# Fitting a minibinder to a DUF3055 domain-containing protein

The surface covered by the binder is a stretch of β-sheet with its neighbouring loops and helices, where aliphatic and aromatic side chains lie beside a cluster of charged ones. It belongs to a DUF3055 domain-containing protein from Bacillaceae. The binder, 91 residues long, meets it with its fourth strand, its second helix and the loop between them.

Target sequence: MDIHFLSDVTEQAEVRYISMHTETRRYDVAVLTSPRLEEKNEVVFIDLQGPRYTKINKNHIEDSEYLAHAFNVNEYESDEIYEILNQILNN

Starting binder: GLSLDPGGTLTVDTKNMTKEEIAAAFTEIRRAVLAGVKRVIFKFSDGSTSVPDVRGFEPEDRPLALEALAIVEPFILRRVERAEEAAEAQQ

Folding the sequences together gives this model.
Amino acid sequence: MDIHFLSDVTEQAEVRYISMHTETRRYDVAVLTSPRLEEKNEVVFIDLQGPRYTKINKNHIEDSEYLAHAFNVNEYESDEIYEILNQILNN
Amino acid sequence: GLSLDPGGTLTVDTKNMTKEEIAAAFTEIRRAVLAGVKRVIFKFSDGSTSVPDVRGFEPEDRPLALEALAIVEPFILRRVERAEEAAEAQQ
């Protein structure tokens, strides 16, 4: 049997596992990155306690409506998520 | 049981599923993610839910959504066990 590859790509992904406490609660998260996501200025944010995940465009994290929609939460909750993302992504 | 609605949400109601059926469901979930399902919702016996959000993944990025799903899979299975234990304790 002859096999014809139309595409054959190997790509490495990096996962950061982060546990933290805020003044209110504990968070256990994972951040998944790859070269393709980095080119788009994106990450996959994973809430291990949900669990749930979504792809986040780093250019829009200061927009509370963007985060509220992405995480399906209210704007108060999205402000907390912003602070977490900002600290994780800038370190 | 698994159900897919017209809006592209795949719901996995774990209440009446064995561990073997849940494991088989991940095969179907992976297939749906590659086909472009917009959302997966896991429902647990205690009435809680977990939502891996696969919206916004372009076809070339869907393997990364599968990686994120693999990361959360053991946490989903743990949630199934914890929800069943809580339901039994209520009897």

All structures and outcomes here are computed, with each verdict coming from a prediction rather than an experiment. Every round alters the baseline, the best design so far, and is judged against it.

## Round 1: S50P + L64I + I76R

Binder S50 hydrogen-bonds to the backbone of target P51, and binder I76 rests against the same proline. Binder L64 covers target L32, S34 and L37. Changing all three brings a large predicted loss.

The variant has no reliably modelled binding position. Proline may distort the strand, or arginine may suit a nonpolar contact poorly, but the effects cannot be separated.

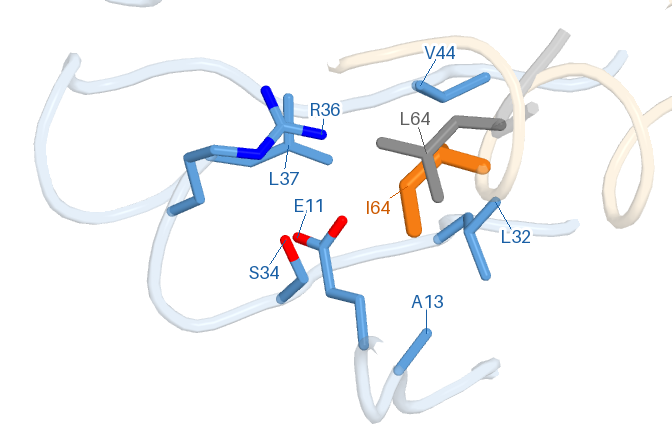
L64I near target L32, S34, R36 and L37, with the old side chain gray, the new one orange and target residues blue. Here and below, any dashes link polar atoms that lie close in one sampled model; a bond that most other predictions lack is treated as absent in the text.

## Round 2: A68M

A68, in the binder's helix, sets its methyl group against target Y53. With methionine here, the design scores below the baseline.

The longer chain reaches target V44 as well as Y53, but binder F57 loses target V44 and K55, and binder L64 loses target S34. The added bulk probably displaces its neighbours.

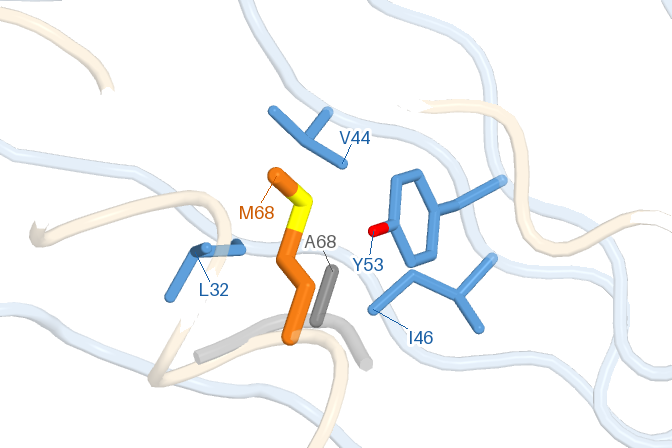
A68M with target L32, V44, I46 and Y53.

## Round 3: T49S + A68F + L69F

Binder T49 makes no lasting contact with the target, while A68 lies against target Y53 and binder L69 only grazes that ring. The combination comes out far behind in the prediction.

F68 touches target I46, R52 and Y53, whereas S49 and F69 find no consistent partner. Binder P52, D53 and V54 all lose packing contacts. Crowding at position 68 is plausible, although this round does not isolate it.

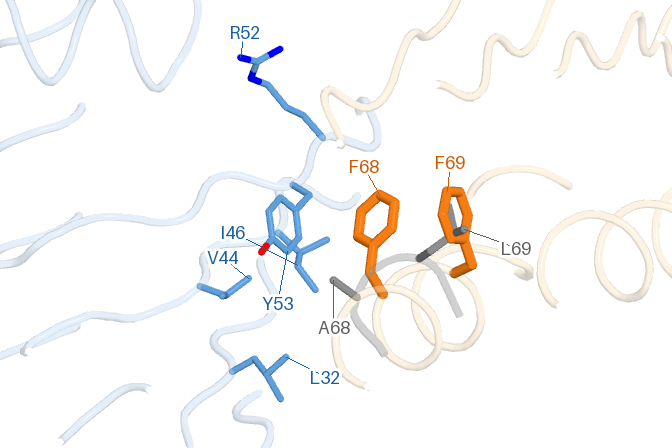
A68F and L69F with target V44, I46, R52 and Y53.

## Round 4: A68R

Arginine replaces the binder alanine beside target Y53. This is expected to reduce affinity sharply.

The prediction settles on no dependable complex, so new contacts cannot be read. A long, charged side chain is presumably hard to accommodate in a tight, largely nonpolar space.

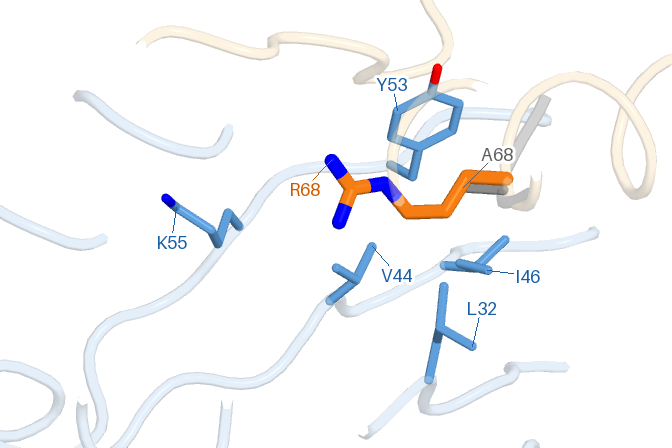
A68R, laid onto the earlier design's pose, with target V44, I46, Y53 and K55.

## Round 5: D61E

Binder D61 forms salt bridges with target R36, K40 and K55, close to the like charge of target E42. Lengthening it by one methylene gives a predicted gain, and D61E enters the baseline.

E61 keeps the bridges to K40 and K55, loses the one to R36 and remains near E42. Its extra reach may let it meet the lysines with better geometry, which could matter more than having another partner.

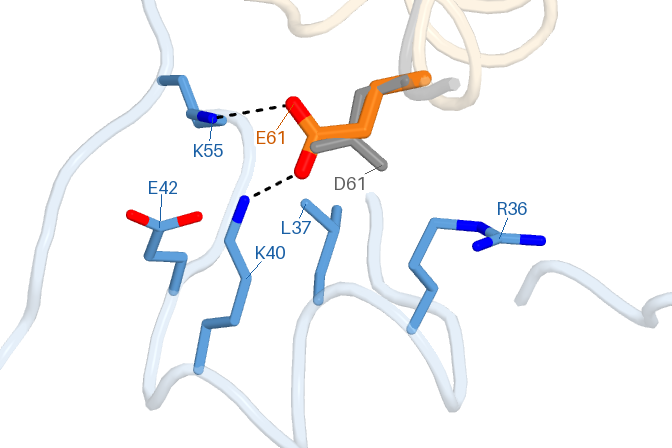
D61E with target R36, K40, E42 and K55.

## Round 6: I71N

Binder I71 sits on a hydrophobic patch formed by target V15, Y17 and I46. The asparagine variant scores far below the baseline.

N71 hydrogen-bonds to Y17, and binder E67 picks up target L32, but the original packing is gone. A hydrogen bond apparently does not repay the lost nonpolar contact and the cost of taking an amide out of water.

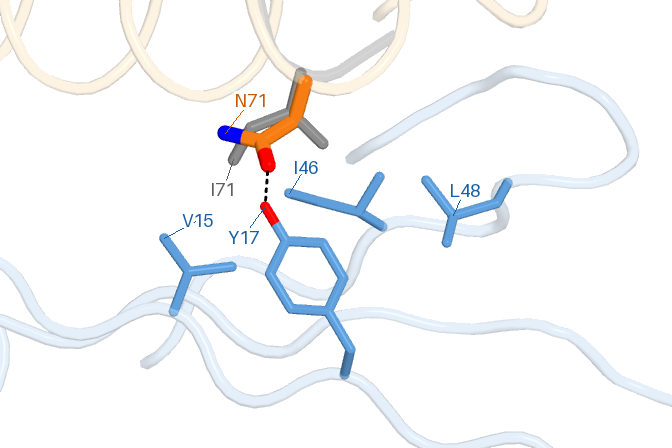
I71N with target V15, Y17, I46 and L48.

## Round 7: V72I

Binder V72 contacts target P51 and Y53. Isoleucine in its place is expected to enhance affinity, and the baseline now carries D61E + V72I.

I72 has the same partners. Its additional carbon probably fills the space against them more snugly while preserving the branched, nonpolar character of valine.

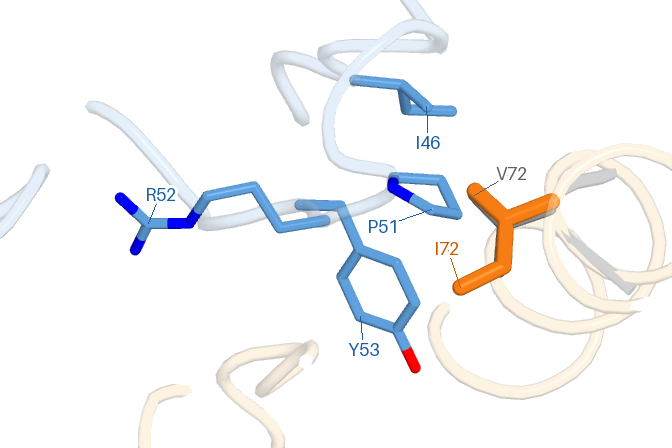
V72I with target I46, P51, R52 and Y53.

## Round 8: F75Y

The ring of binder F75 lies against target L48 and P51. Adding a hydroxyl leaves the prediction essentially level, and the baseline keeps phenylalanine.

Y75 touches the same residues, suggesting that the ring does the work and the hydroxyl is merely tolerated.

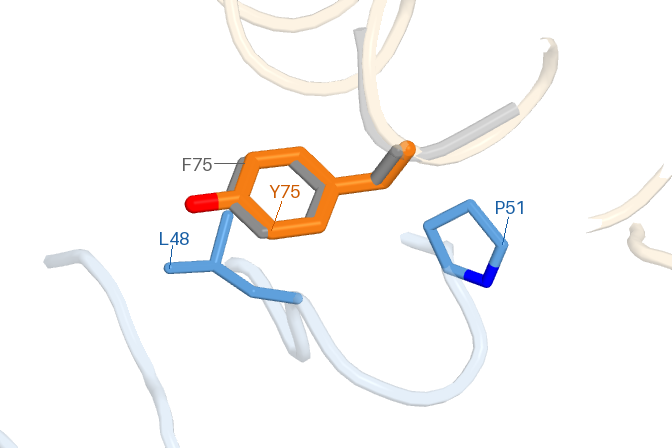
F75Y with target L48 and P51.

## Round 9: I76P

Proline replaces I76, a binder helix residue that leans on target P51. The result is a large predicted loss.

P76 makes no sustained contact with the target, although binder S50 now packs against P51. Proline lacks the backbone NH needed for a helical hydrogen bond, so it probably disturbs the helix as well as removing a contact.

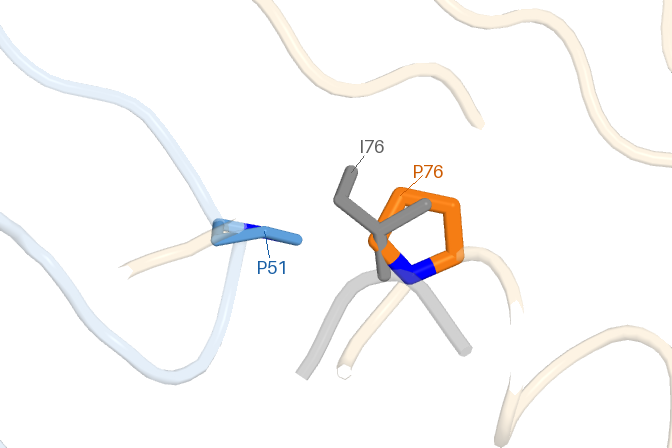
I76P with target P51.

## Round 10: E61D

Binder E61, paired with target K40 and K55, returns to aspartate, this time with I72 present. The reversal comes out behind in the prediction, so glutamate stays.

D61 holds K40 but loses K55 and is still near target E42. New packing by binder S50, L64 and A68 does not compensate. Aspartate does reach K55 in the starting design, so the likely advantage of glutamate is a more comfortable fit to both lysines.

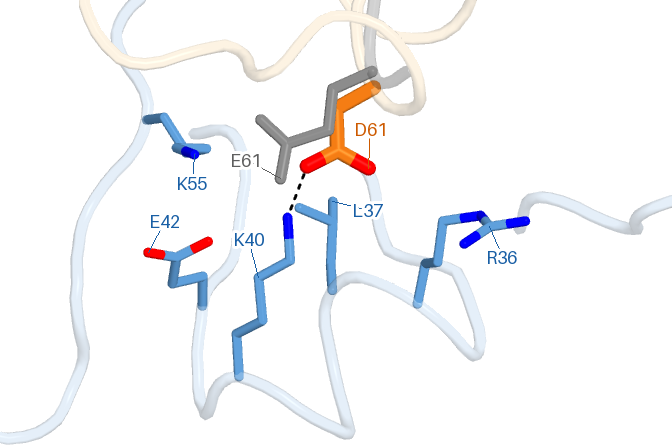
E61D with target R36, K40, E42 and K55.

## Round 11: A68V

Binder A68, next to target Y53, grows by two methyl groups. The change is expected to hurt.

V68 touches target I46 and Y53, and polar contacts appear elsewhere, including salt bridges from binder R55 and E60 to target E42 and K40, respectively. However, binder S50 and D53 lose their hydrogen bonds to the target backbone. Methionine, arginine and valine all fall short of alanine, which suggests that a small residue lets the helix and strand seat together.

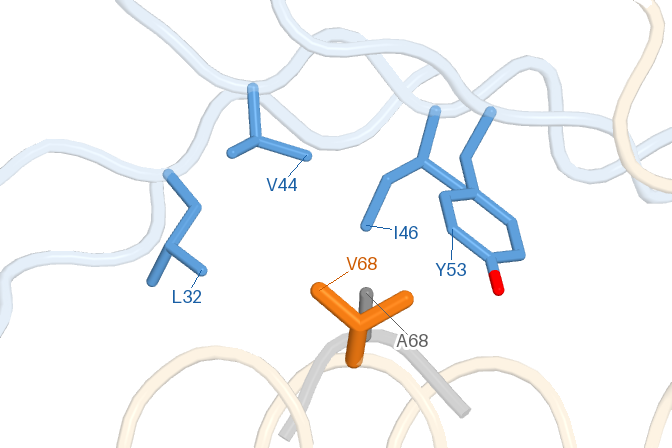
A68V with target L32, V44, I46 and Y53.

## Round 12: F57M

In the baseline, binder loop residue F57 nestles against target V44 and Y53. Substituting methionine produces a predicted loss.

M57 contacts target K55 instead. A flexible chain probably cannot match the broad, rigid face that phenylalanine offers to V44 and Y53.

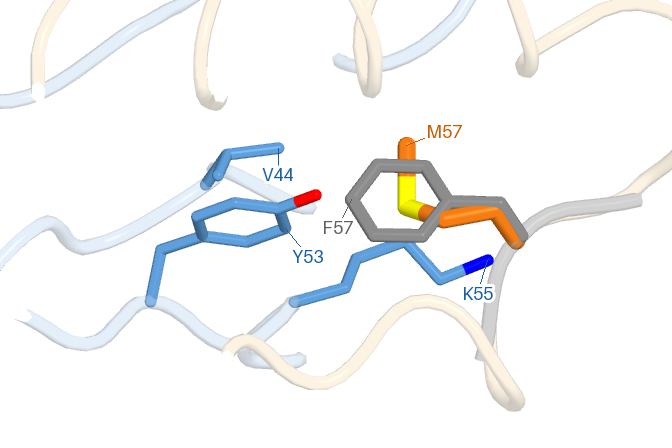
F57M with target V44, Y53 and K55.

## Round 13: E60L

Binder E60 lies along target R36. With leucine here, the design scores about the same as the baseline, and the change is not kept.

L60 also rests on R36, so this contact does not appear to depend on a negative charge.

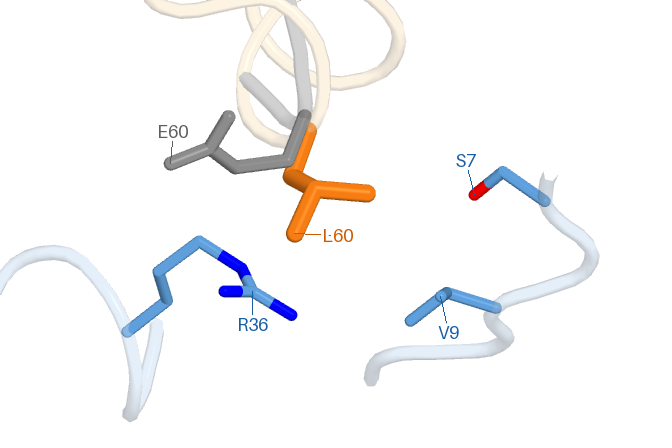
E60L with target S7, V9 and R36.

## Round 14: L64W + I71M + I72Q

These changes run along the binder's helix. L64 touches target S34, R36 and L37; I71 covers target V15, Y17 and I46; and I72 meets target P51 and Y53. Together they are expected to reduce affinity greatly.

No trustworthy bound arrangement emerges. Tryptophan's bulk, methionine's flexibility and glutamine's polarity could each disturb this hydrophobic face, and none can be singled out.

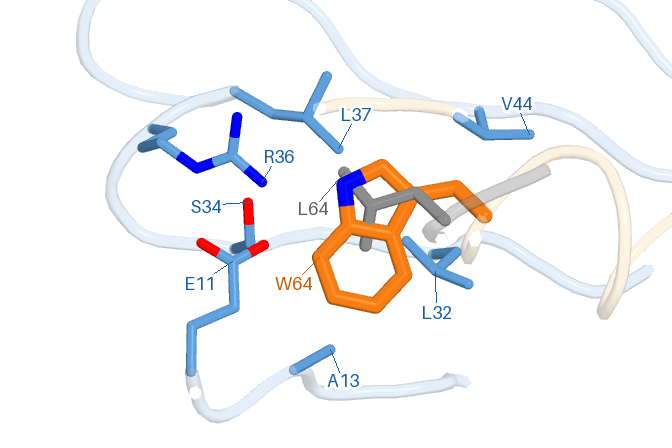
L64W with target L32, S34, R36 and L37.

## Round 15: P52Y + D53S + I71M

Binder P52 touches target Y53. Binder D53 pairs its backbone with that tyrosine's, and both hydrogen-bonds to and packs against target T54. Binder I71 occupies the patch at target V15, Y17 and I46. The triple variant scores far below the baseline.

Its placement is too uncertain for contacts to explain the result. I71M also occurs in round 14, but it is not tested alone, and the strand changes could equally be responsible.

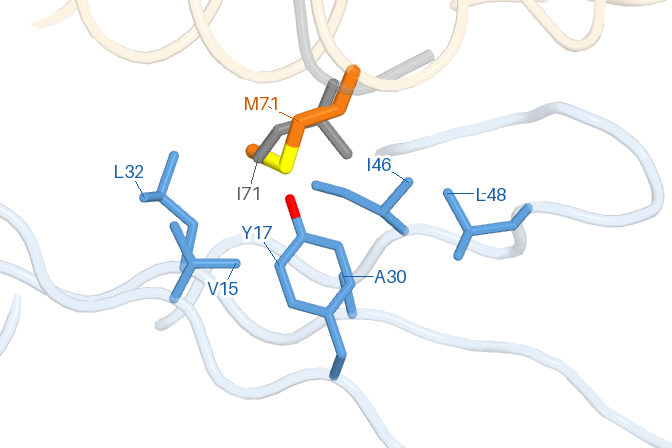
I71M with target V15, Y17, I46 and L48.

## Round 16: P52A + V54N + F75Y

Binder P52 rests on target Y53, which binder V54 only brushes, while F75 covers target L48 and P51. This combination comes out ahead in the prediction, and all three changes join the baseline.

A52 and Y75 keep their predecessors' partners, and N54 both packs against and hydrogen-bonds to target Y53. Binder V51 gains a backbone hydrogen bond with Y53, and binder S50 gains packing against target P51. Removing proline may free the strand to pair more closely. Because F75Y alone makes little difference, the gain probably involves P52A, V54N or both.

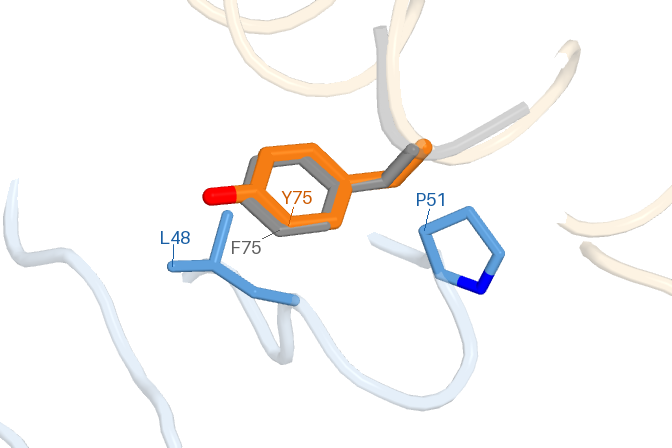
F75Y with target L48 and P51.

## Round 17: V51T

Threonine replaces binder V51, whose backbone pairs with that of target Y53. There is no clear predicted gain or loss, and valine stays.

T51 preserves the hydrogen bond. That fits a main-chain contact supported equally well by two β-branched residues, both suited to strands.

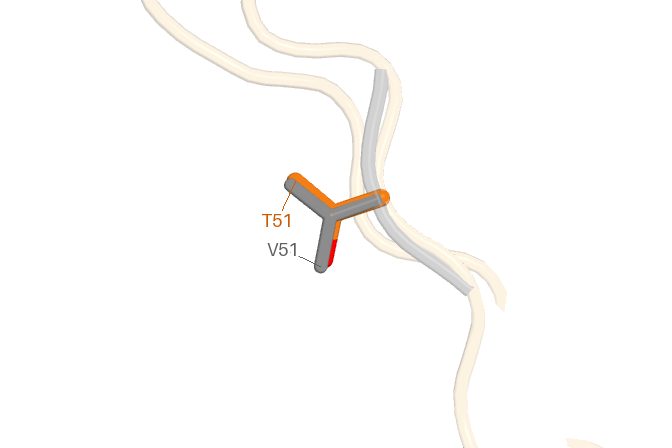
V51T, with no target residue close enough to be drawn.

## Round 18: I41V

I41, in the binder's third strand, has no persistent contact with the target. Shortening it to valine is expected neither to help nor to hurt, and the baseline stands.

V41 is likewise out of contact, and the fold presumably tolerates the missing carbon.

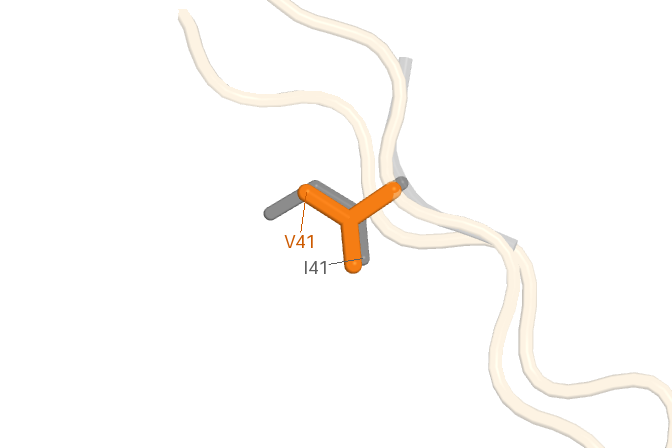
I41V, with no target residue near enough to be shown.

## The resulting design

The best design is the one from round 16, carrying P52A + V54N + D61E + V72I + F75Y. It scores far above the starting binder, and its interface is predicted with confidence.

Final binder: GLSLDPGGTLTVDTKNMTKEEIAAAFTEIRRAVLAGVKRVIFKFSDGSTSVADNRGFEPEERPLALEALAIIEPYILRRVERAEEAAEAQQ

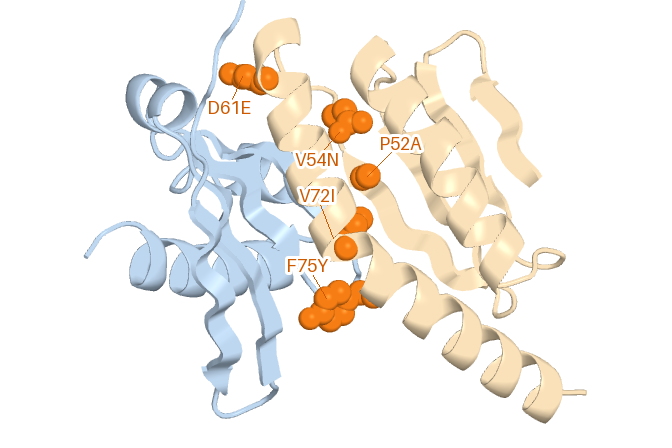
The whole final complex, with the target pale blue, the binder pale orange and side chains that differ from the start as orange spheres.

## What this target wants from a binder

The predictions favor a binder that surrounds target Y53 with a strand, a loop and a helix. Binder positions 51 and 53 pair with its backbone, while binder S50 bonds to the backbone of target P51. Alanine at binder position 52 and asparagine at 54 are favored in combination, with their separate contributions unknown. In the loop, phenylalanine at 57 is preferred to methionine.

Along the helix, the predictions favor closely fitted nonpolar side chains: a small alanine at 68, isoleucine at 71 against target V15, Y17 and I46, and isoleucine at 72 against target P51 and Y53. Either phenylalanine or tyrosine serves at 75. Binder L64 and I76 complete this face, though their preferences are less well defined. At the charged end, glutamate at 61 suits target K40 and K55 better than aspartate, while binder position 60 accepts glutamate or leucine.

The changes to avoid, by these predictions, are larger side chains at 68, a polar amide at 71 and proline in the helix at 76. A new contact is not expected to help when it comes at the expense of strand pairing or established hydrophobic packing.